The chemical problem at this site is that greasy and charged groups lie side by side. The target, a rhodanese-like domain-containing protein from Methanocella sp. CWC-04, presents aliphatic side chains on its strands and helices, bordered by loops rich in lysine, arginine and aspartate. A binder has to cover the former without stranding the latter away from water or a partner.

Target sequence: MYEQKLRSINTNQLRDRLNRKDKPHLLIDVREVEAFDKGHIPGAISLFDPEIMSLAKDMDKNMDIIVYATGTPTHTKMCDDAARRFMDMKFKNVWSFEEGLEGWINAGNRVDRSERRMT

The binder is an antibody Fv, with heavy (HC) and light (LC) chains each numbered sequentially.

Starting design: VH: EVKLEESGGGLVQPGGSMKLSCVASGFGFILYAINWVRQSPEKGLEWVAEIEFGVRKIVTYYAESVKGRFTISSDKSKRSVYLQMNNLRAEDTGIYFCSLTNKFYNYWGQGTLVTVSS VL: QAVVTQESALTTSPGETVTLTCRSSTGAVTDDHLANWVQEKPDHLFTGLIGGTAFRNPGVPARFSGSLIGDKAALTITGAQTDDEAIYFCALRYGNIWVFGGGTKLTVL

The predicted pose of the binder on its target:
């Protein structure tokens, strides 16, 4: 059983991480699908549906996982709870991006919309 | 360990049809694509078709040279991807590989030979 | 319409560093082209090396690295070995299609 030490990542660290080419990661948007479709961090995948979380159970547990939500005070708990779910599935490297989509936008970064890519 | 096994190749006359299969296993990727790529002495490696397994939908793409003649499809329960090839031409001759790609990696099978000869 | 161009052949020696390049006819290669590198050995044995410009497949030796150098994608082999003698292909993504280069035959003498 893994300890409940939750790791976090801030907007600057996330931007740097997304620009690295040597360390694979999954950036996971845990908001509802409608919110994801209207705007999300580039490269994020929508993973809120229980069926999609079932697919994560079979993943390589060495994959780096970064989760985010809206970034409002009411959604910080949701983001942290999602990160703990990945930790409970025995993923070894999990971060919570608590500043969320709002923090990302406030820092002047781009967002994508669900139009033509796998998301 | 990611494994890809192609099958279904053989000899076919021009105008004929053939269906290739690719069994893909040994991975837990959420987002990935399976591509058919063919190799011939004249053209080297040539991309043929792609099936993308997205979170909510499956999308297919085709090389211009095969549009309308080839159809890529899948059966998730069998971990299989198929390439239905119709109205085959001599230029379709080659070794057909299935290749798994995601954002980070690419994996290849052993290939299956397709010969279109009159 | 895009054409992907690679050196047709390169020769190196064991222990040396060699760089293979992948040029796009449409302009500079960027990370959006998702450069893939694959090794072919006899008989048609394909091994994926690099995806997304720089991500090394699990199990691929660390001497293989991918990058963008100038306007091209590049595969660098640092400390070439005799069993690296092979044909190396790159592929670039243009919108919804992939285009492969002609391959580079690397000889290690």
């Amino acid at each position: 059983m893994y300890e409940q030490k939750l790791r976090s990542i801030n907007t600057n660290q996330l931007r740097d991480r997304l620009n690295r080419k040597d360390k694979p990661h999954l950036l996971i948007d845990v908001r509802e699908v409608e919110a994801f479709d209207k705007g999300h961090i580039p490269g994020a995948i929508s993973l809120f549906d229980p069926e999609i979380m079932s697919l994560a159970k079979d993943m390589d547990k060495n994959m780096d996982i970064i989760v985010y939500a809206t970034g409002t005070p009411t959604h910080t708990k949701m983001c942290d709870d999602a990160a703990r779910r990945f930790m409970d599935m025995k993923f070894k490297n999990v971060w919570s991006f608590e500043e969320g989509l709002e923090g990302w936008i406030n820092a002047g970064n781009r967002v994508d919309r669900s139009e033509r890519r796998m998301t | 360990e990611v494994k890809l096994e192609e099958s279904g190749g053989g000899l076919v006359q021009p105008g004929g049809s053939m269906k290739l299969s690719c069994v893909a296993s040994g991975f837990g990727f959420i987002l990935y694509a399976i591509n058919w790529v063919r190799q011939s002495p004249e053209k080297g490696l040539e991309w043929v078709a792609e099936i993308e397994f997205g979170v909510r939908k499956i999308v297919t793409y085709y090389a211009e040279s095969v549009k309308g003649r080839f159809t890529i499809s899948s059966d998730k329960s069998k971990r299989s991807v198929y390439l239905q090839m119709n109205n085959l031409r001599a230029e379709d001759t080659g070794i057909y590989f299935c290749s798994l790609t995601n954002k980070f990696y690419n994996y290849w099978g052993q290939g299956t030979l397709v010969t279109v000869s009159s | 319409q895009a054409v992907v161009t690679q050196e047709s052949a390169l020769t190196t020696s064991p222990g040396e560093t060699v760089t293979l390049t992948c040029r796009s006819s449409t302009g500079a290669v960027t990370d959006d082209h998702l450069a893939n590198w694959v090794q072919e050995k006899p008989d048609h044995l394909f091994t994926g090396l690099i995806g997304g410009t720089a991500f090394r497949n699990p199990g691929v030796p660390a001497r293989f690295s991918g990058s963008l150098i100038g306007d091209k994608a590049a595969l660098t082999i640092t400390g070439a070995q005799t069993d690296d003698e092979a044909i190396y292909f790159c592929a670039l993504r243009y919108g919804n299609i992939w285009v492969f280069g002609g391959g580079t035959k690397l000889t290690v003498l």

Every structure here is a computer model, and every effect on binding is predicted from those models rather than measured. Each variant is built on the current lead and compared with it.

## Variant 1: HC 28

HC p.Gly28Lys, in CDR-H1, ranks far below the starting design. The glycine only grazes target Asp58 and Met59. Lysine might seem a natural partner for this acidic loop, but the model finds no reliable docking arrangement, so no specific contact can be blamed. The starting design remains the current lead.

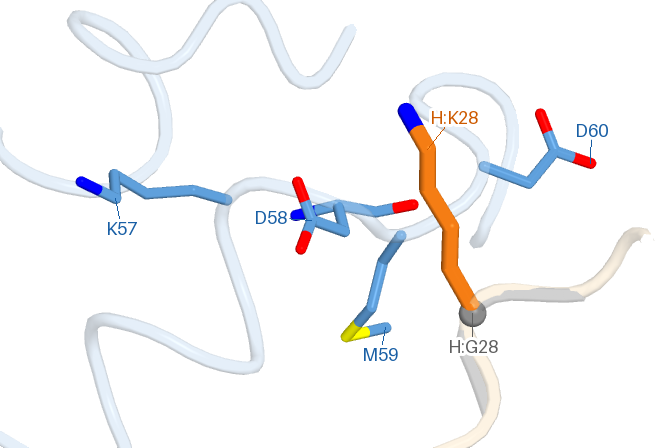
HC p.Gly28Lys is overlaid on the earlier pose near target Asp58, Met59 and Asp60, with the old side chain gray, the new one orange and target residues blue. In every panel, a dashed line is a polar contact in that particular model; a bond that most other predictions lack is treated as absent in the text.

## Variant 2: HC 56 and 105

With HC p.Arg56Lys + p.Tyr105Lys, predicted affinity decreases sharply. In the current lead, Arg56 of CDR-H2 lies against target Val33, and Tyr105 of CDR-H3 against target Pro24. Lysine offers neither a flat guanidinium nor a ring to these nonpolar partners, which may matter, but the complex is too uncertain to apportion the loss. Both mutations are dropped.

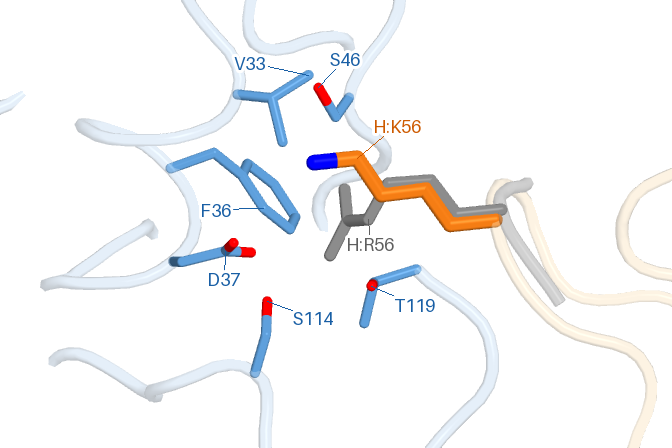
HC p.Arg56Lys is overlaid on the earlier pose, with target Val33, Phe36, Asp37 and Ser46.

## Variant 3: HC 28 and 104

The calculation strongly disfavors HC p.Gly28Asp + p.Phe104Tyr. The first mutation brings a carboxylate toward target Asp58. The second adds a hydroxyl to the CDR-H3 ring that covers target Pro24 and His25. Either could be costly, and without a dependable pose they cannot be separated. Neither is kept.

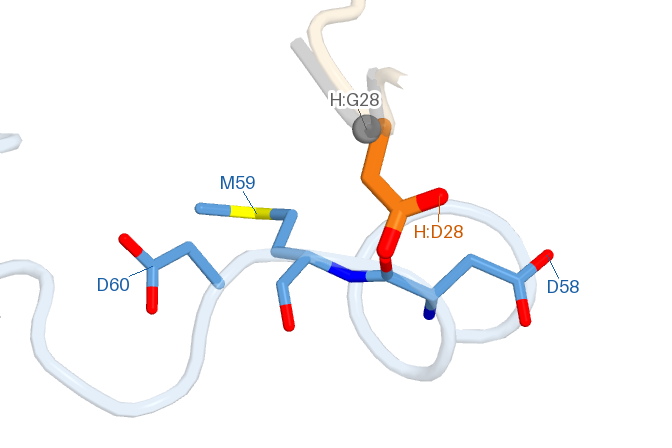
HC p.Gly28Asp is overlaid on the earlier pose beside target Asp58, Met59 and Asp60.

## Variant 4: HC 52 and 56

Predicted affinity increases with HC p.Glu52Gln + p.Arg56Tyr, both in CDR-H2. Where Arg56 reached only target Val33, the tyrosine also lies against Leu47 and Leu55 and forms hydrogen bonds to Glu51 and the Phe48 backbone. A phenol suits such a spot, offering a ring to the aliphatic residues and a hydroxyl to the polar groups among them.

HC Gln52 gives up the glutamate's faint contact with target Met118, while HC Leu31 picks up target Met59. The tyrosine looks the likelier contributor, although the mutations are not tested apart. Both enter the current lead.

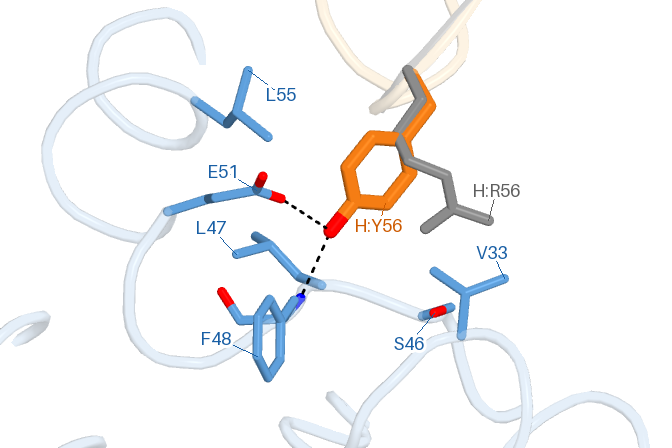
HC p.Arg56Tyr is shown among target Val33, Leu47, Phe48, Glu51 and Leu55, with the old binder overlaid on the new pose.

## Variant 5: HC 28

On this background, HC p.Gly28Lys ranks lower than the current lead. The glycine just brushed target Asp58, whereas lysine lies along Asp58, Met59 and Asp60. However, the binder shifts. HC Tyr56 gains target Ser46, but HC Phe29 and Ile30 lose their main-chain hydrogen bonds to target Asp58, and Ile30 no longer rests against it. I infer that a side chain here hinders the loop's close approach, which would fit the earlier lysine and aspartate too. Glycine stays.

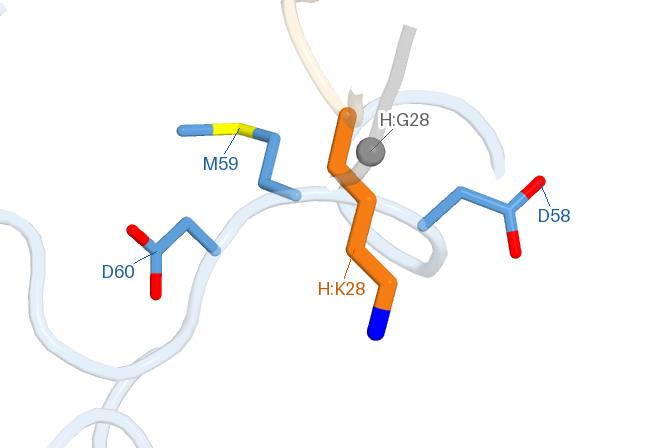
HC p.Gly28Lys is shown beside target Asp58, Met59 and Asp60.

## Variant 6: HC 105

HC p.Tyr105Asp is heavily disfavored by the calculation. The tyrosine sat against target Pro24, and with aspartate the binder has no well-defined placement. Aromatic faces pair well with proline rings, a role that neither this carboxylate nor the earlier lysine is likely to fill. Tyrosine is retained.

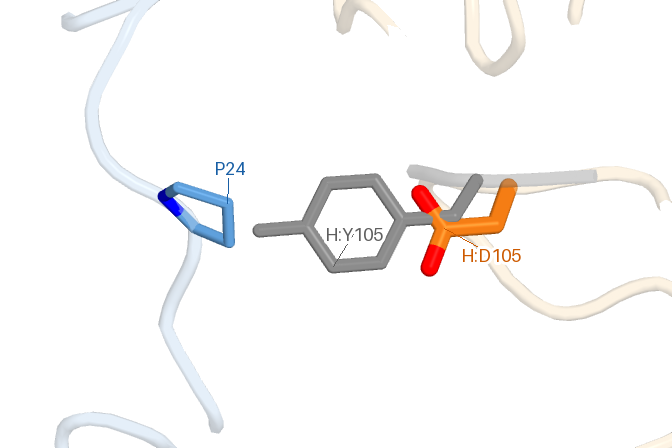
HC p.Tyr105Asp is shown with target Pro24.

## Variant 7: LC 54

LC p.Ala54Gly, in CDR-L2, leaves predicted affinity essentially unchanged. The alanine methyl touches target Lys21, and glycine keeps only a trace of that contact. This small patch of burial apparently contributes little. The current lead keeps its alanine.

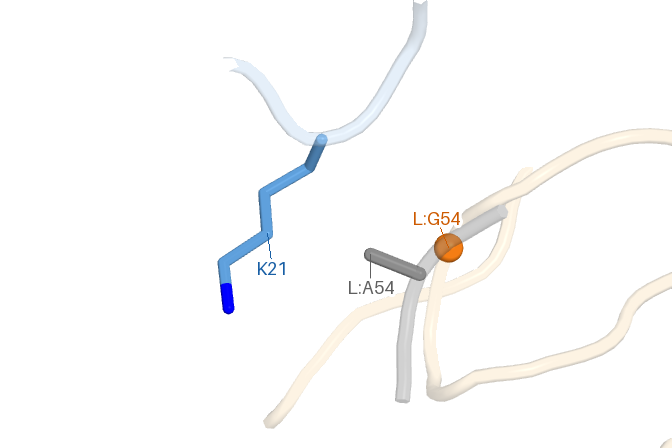
LC p.Ala54Gly is shown next to target Lys21.

## Variant 8: HC 104

For HC p.Phe104Ile, predicted affinity decreases steeply. In the current lead, the phenyl ring spans target Pro24, His25 and Met63. With isoleucine, the model cannot settle on a complex. Hydrophobicity alone seems insufficient, perhaps because a short, branched side chain lacks the reach and flat face of the ring. Phenylalanine stays.

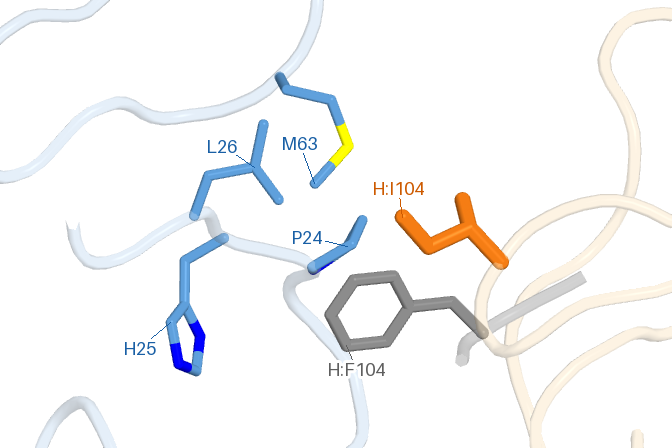
HC p.Phe104Ile is shown with target Pro24, His25, Leu26 and Met63.

## Variant 9: HC 31

HC p.Leu31Val, in CDR-H1, ranks higher. Leucine touched target Leu26, Ile45 and Met59, and valine keeps only Ile45. HC Phe29 and Ile30 also lose their main-chain hydrogen bonds to target Asp58, along with the Ile30 packing there, while HC Tyr56 gains close contact with target Ser46 and Glu51.

The contacts do not readily explain the gain, though a smaller residue may let CDR-H2 seat better. Evidently the Asp58 hydrogen bonds are dispensable, so their loss alone is unlikely to account for variant 5. Valine joins the current lead.

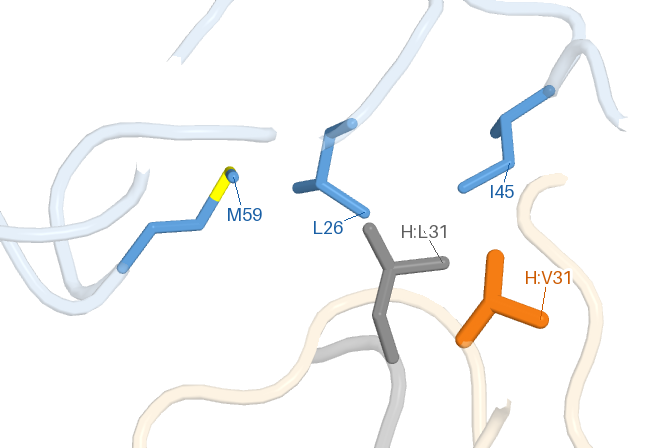
HC p.Leu31Val is shown with target Leu26, Ile45 and Met59.

## Variant 10: HC 56 and 104

The pair HC p.Tyr56Arg + p.Phe104Tyr ranks much lower. Arginine keeps target Val33 and forms a salt bridge with Glu51, but gives up Ser46, Leu47, Leu55 and the hydrogen bond to the Phe48 backbone. HC Tyr104 stays on target Pro24 and exchanges packing against His25 for a hydrogen bond to its backbone. Both positions trade burial for polar interactions, which probably fail to repay the cost of shedding water. The current lead stands.

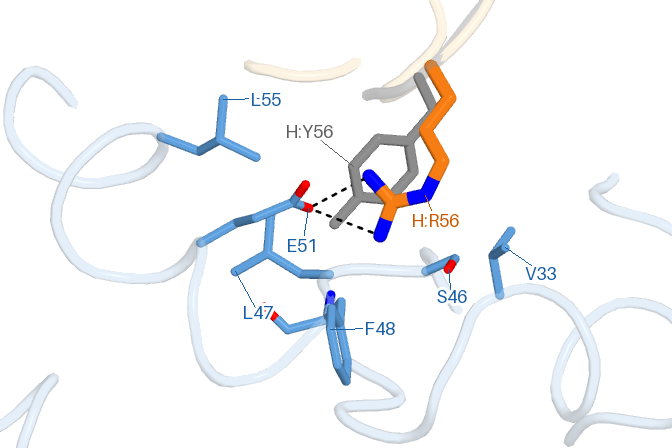
HC p.Tyr56Arg is shown among target Val33, Ser46, Leu47, Phe48, Glu51 and Leu55.

## Variant 11: HC 33 and LC 93

HC p.Ala33Thr + LC p.Arg93Asp is favored by the calculation. Neither alanine nor threonine makes a persistent target contact from this CDR-H1 position. In CDR-L3, the arginine had none either, and the aspartate only skims target Thr119 as the pose shifts.

Direct contacts therefore explain little. LC Arg93 did lie near target Arg117 in the starting model, so reversing its charge may suit this basic tail, but that effect is not isolated. Both mutations are carried forward.

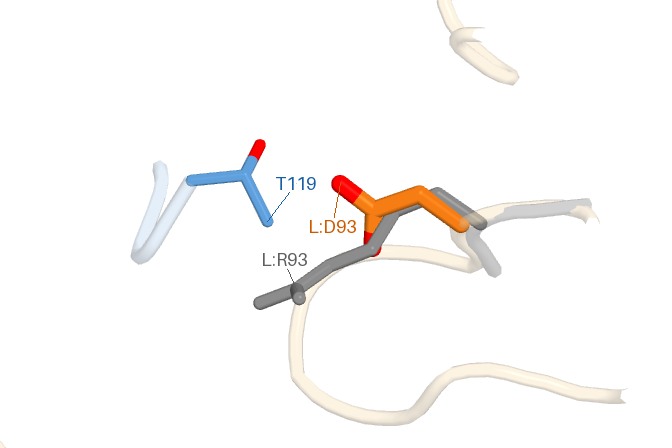
LC p.Arg93Asp is shown near target Thr119.

## Variant 12: HC 56 and 59

Predicted affinity decreases greatly with HC p.Tyr56Gly + p.Val59Leu. Glycine removes the whole side chain that bridged target Val33, Leu47 and Leu55 and bonded to Phe48 and Glu51. Leucine replaces a CDR-H2 valine that was only just in reach of target Met118. No credible pose emerges. Losing the tyrosine is the more obvious suspect, although leucine may contribute, and neither mutation is adopted.

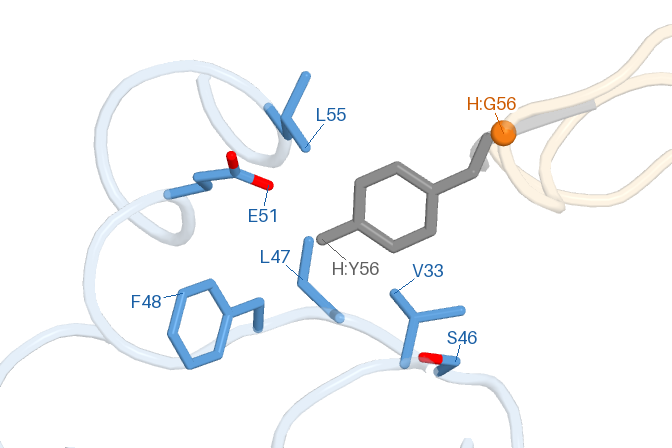
HC p.Tyr56Gly is overlaid on the earlier pose with target Val33, Leu47, Phe48, Glu51 and Leu55.

## Variant 13: HC 30

With HC p.Ile30Leu, in CDR-H1, predicted affinity increases. Isoleucine contacted target Met59, and leucine holds that contact while also reaching Leu26. Moving the branch one carbon outward seems to fit this hydrophobic patch better at no cost in polarity. Nearby, HC Val31 now meets target Thr119, and HC Thr33 forms a hydrogen bond to it. This variant becomes the current lead.

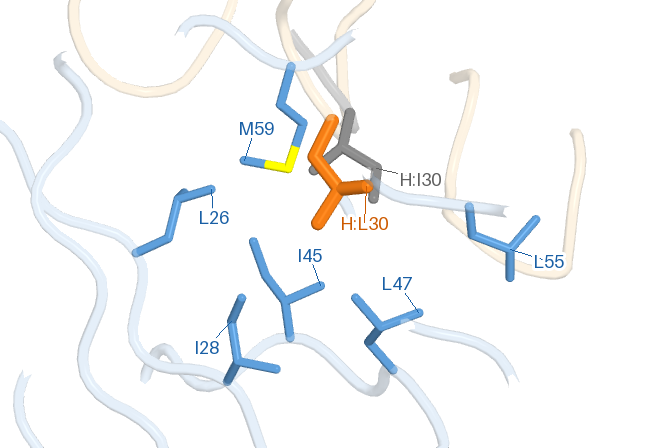
HC p.Ile30Leu is shown with target Leu26, Ile28, Ile45, Leu47, Leu55 and Met59.

## Variant 14: HC 56 and 103

HC p.Tyr56Arg + p.Lys103Phe ranks far lower. Arginine touches target Val33 and hydrogen-bonds to Ser46, but loses the tyrosine's links to Leu47, Phe48, Glu51 and Leu55. In CDR-H3, Lys103 rested against target Thr119, while phenylalanine finds no lasting partner. The damage spreads: HC Leu30 leaves target Leu26, HC Thr33 loses its bond to target Thr119, and HC Lys57 leaves target Met118. Either mutation could be responsible, and both are discarded.

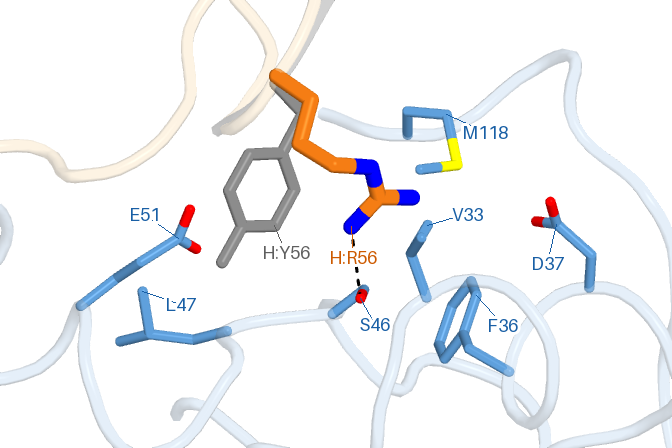
HC p.Tyr56Arg is shown with target Val33, Ser46, Leu47 and Glu51.

## Variant 15: HC 59 and LC 32

The calculation disfavors HC p.Val59Tyr + LC p.Asp32Ser. By now HC Val59 sits against target Met118, and LC Asp32 in CDR-L1 has a backbone hydrogen bond with target Arg116. Neither replacement stays in contact. LC Gly95 gains a backbone hydrogen bond with target Arg117, but HC Val31 and Thr33 let go of target Thr119, and HC Lys57 of target Met118. The hold on the tail appears to loosen, whether through added bulk or lost negative charge. The current lead is unchanged.

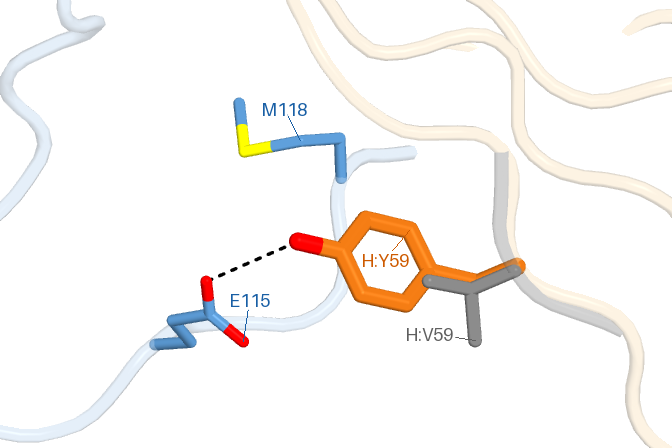
HC p.Val59Tyr is shown with target Glu115 and Met118.

## Variant 16: HC 104

HC p.Phe104Pro brings a large decrease in predicted affinity. Proline still touches target Pro24 but, unlike phenylalanine, misses His25. HC Val31 and Thr33 also lose target Thr119. Proline may distort CDR-H3, and the results with isoleucine and in the tyrosine-containing pairs are consistent with a preference for an unsubstituted aromatic ring. Phenylalanine is kept.

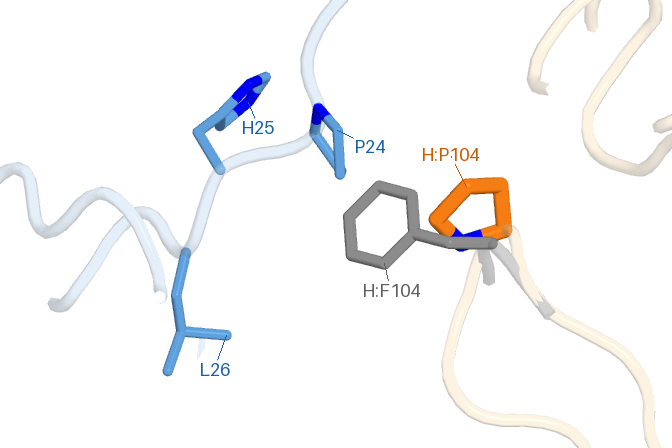
HC p.Phe104Pro is shown with target Pro24, His25 and Leu26.

## Variant 17: HC 31

HC p.Val31Gln is strongly disfavored by the calculation. Valine nestles against target Ile45 and Thr119, whereas the glutamine variant has no trustworthy pose. A longer, polar side chain probably fits poorly beside Ile45. Since valine also outranks leucine, the position seems to prefer something both compact and nonpolar. Valine remains.

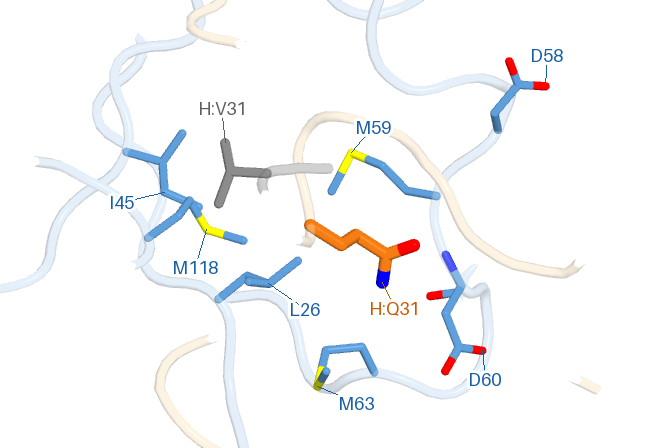
HC p.Val31Gln is shown with target Leu26, Ile45, Met59 and Met118.

## The resulting design

The best design is variant 13, which carries HC p.Ile30Leu + p.Leu31Val + p.Ala33Thr + p.Glu52Gln + p.Arg56Tyr + LC p.Arg93Asp. It ranks far above the start, and its interface is modelled with confidence.

Final design: VH: EVKLEESGGGLVQPGGSMKLSCVASGFGFLVYTINWVRQSPEKGLEWVAEIQFGVYKIVTYYAESVKGRFTISSDKSKRSVYLQMNNLRAEDTGIYFCSLTNKFYNYWGQGTLVTVSS VL: QAVVTQESALTTSPGETVTLTCRSSTGAVTDDHLANWVQEKPDHLFTGLIGGTAFRNPGVPARFSGSLIGDKAALTITGAQTDDEAIYFCALDYGNIWVFGGGTKLTVL

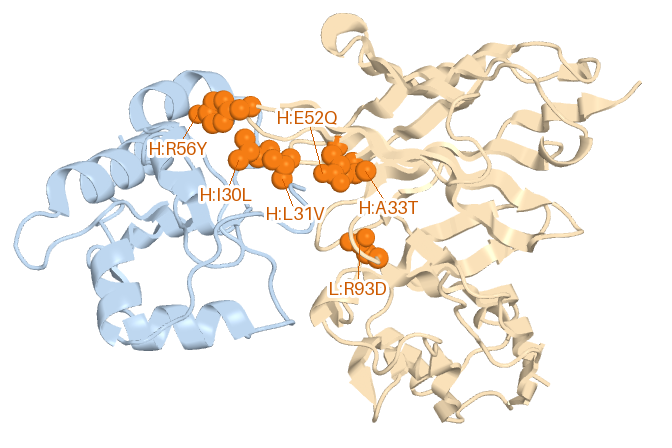
The whole final complex is shown with the target pale blue, the binder pale orange and the side chains that differ from the start as orange spheres.

## What this target wants

The predictions favor aromatic anchors in separate regions. Tyrosine at HC 56 covers target Val33, Leu47 and Leu55 while bonding to Glu51 and the Phe48 backbone. Every variant that removes it ranks far lower, though each carries a second mutation. HC Phe104 covers target Pro24 and His25, with HC Tyr105 and LC Phe55 also gathering around that proline.

In CDR-H1, the models favor fit over size: leucine at HC 30 for target Leu26 and Met59, valine at HC 31 for target Ile45, and glycine at HC 28, whose backbone bonds to that of target Asp60.

Charge is accommodated around these anchors. In the final model, LC Asp31 pairs with target Lys21, and HC Glu50 and LC Asp93 pair with target Arg117. HC Thr33 and Val59 help hold the tail at target Thr119 and Met118. These contacts are not tested individually.

The calculations argue against lysine at HC 28, a long polar residue at HC 31, and loss of the rings at HC 56, 104 or 105. They also suggest that a new salt bridge or hydrogen bond is a poor exchange for well-fitted nonpolar contact on this surface.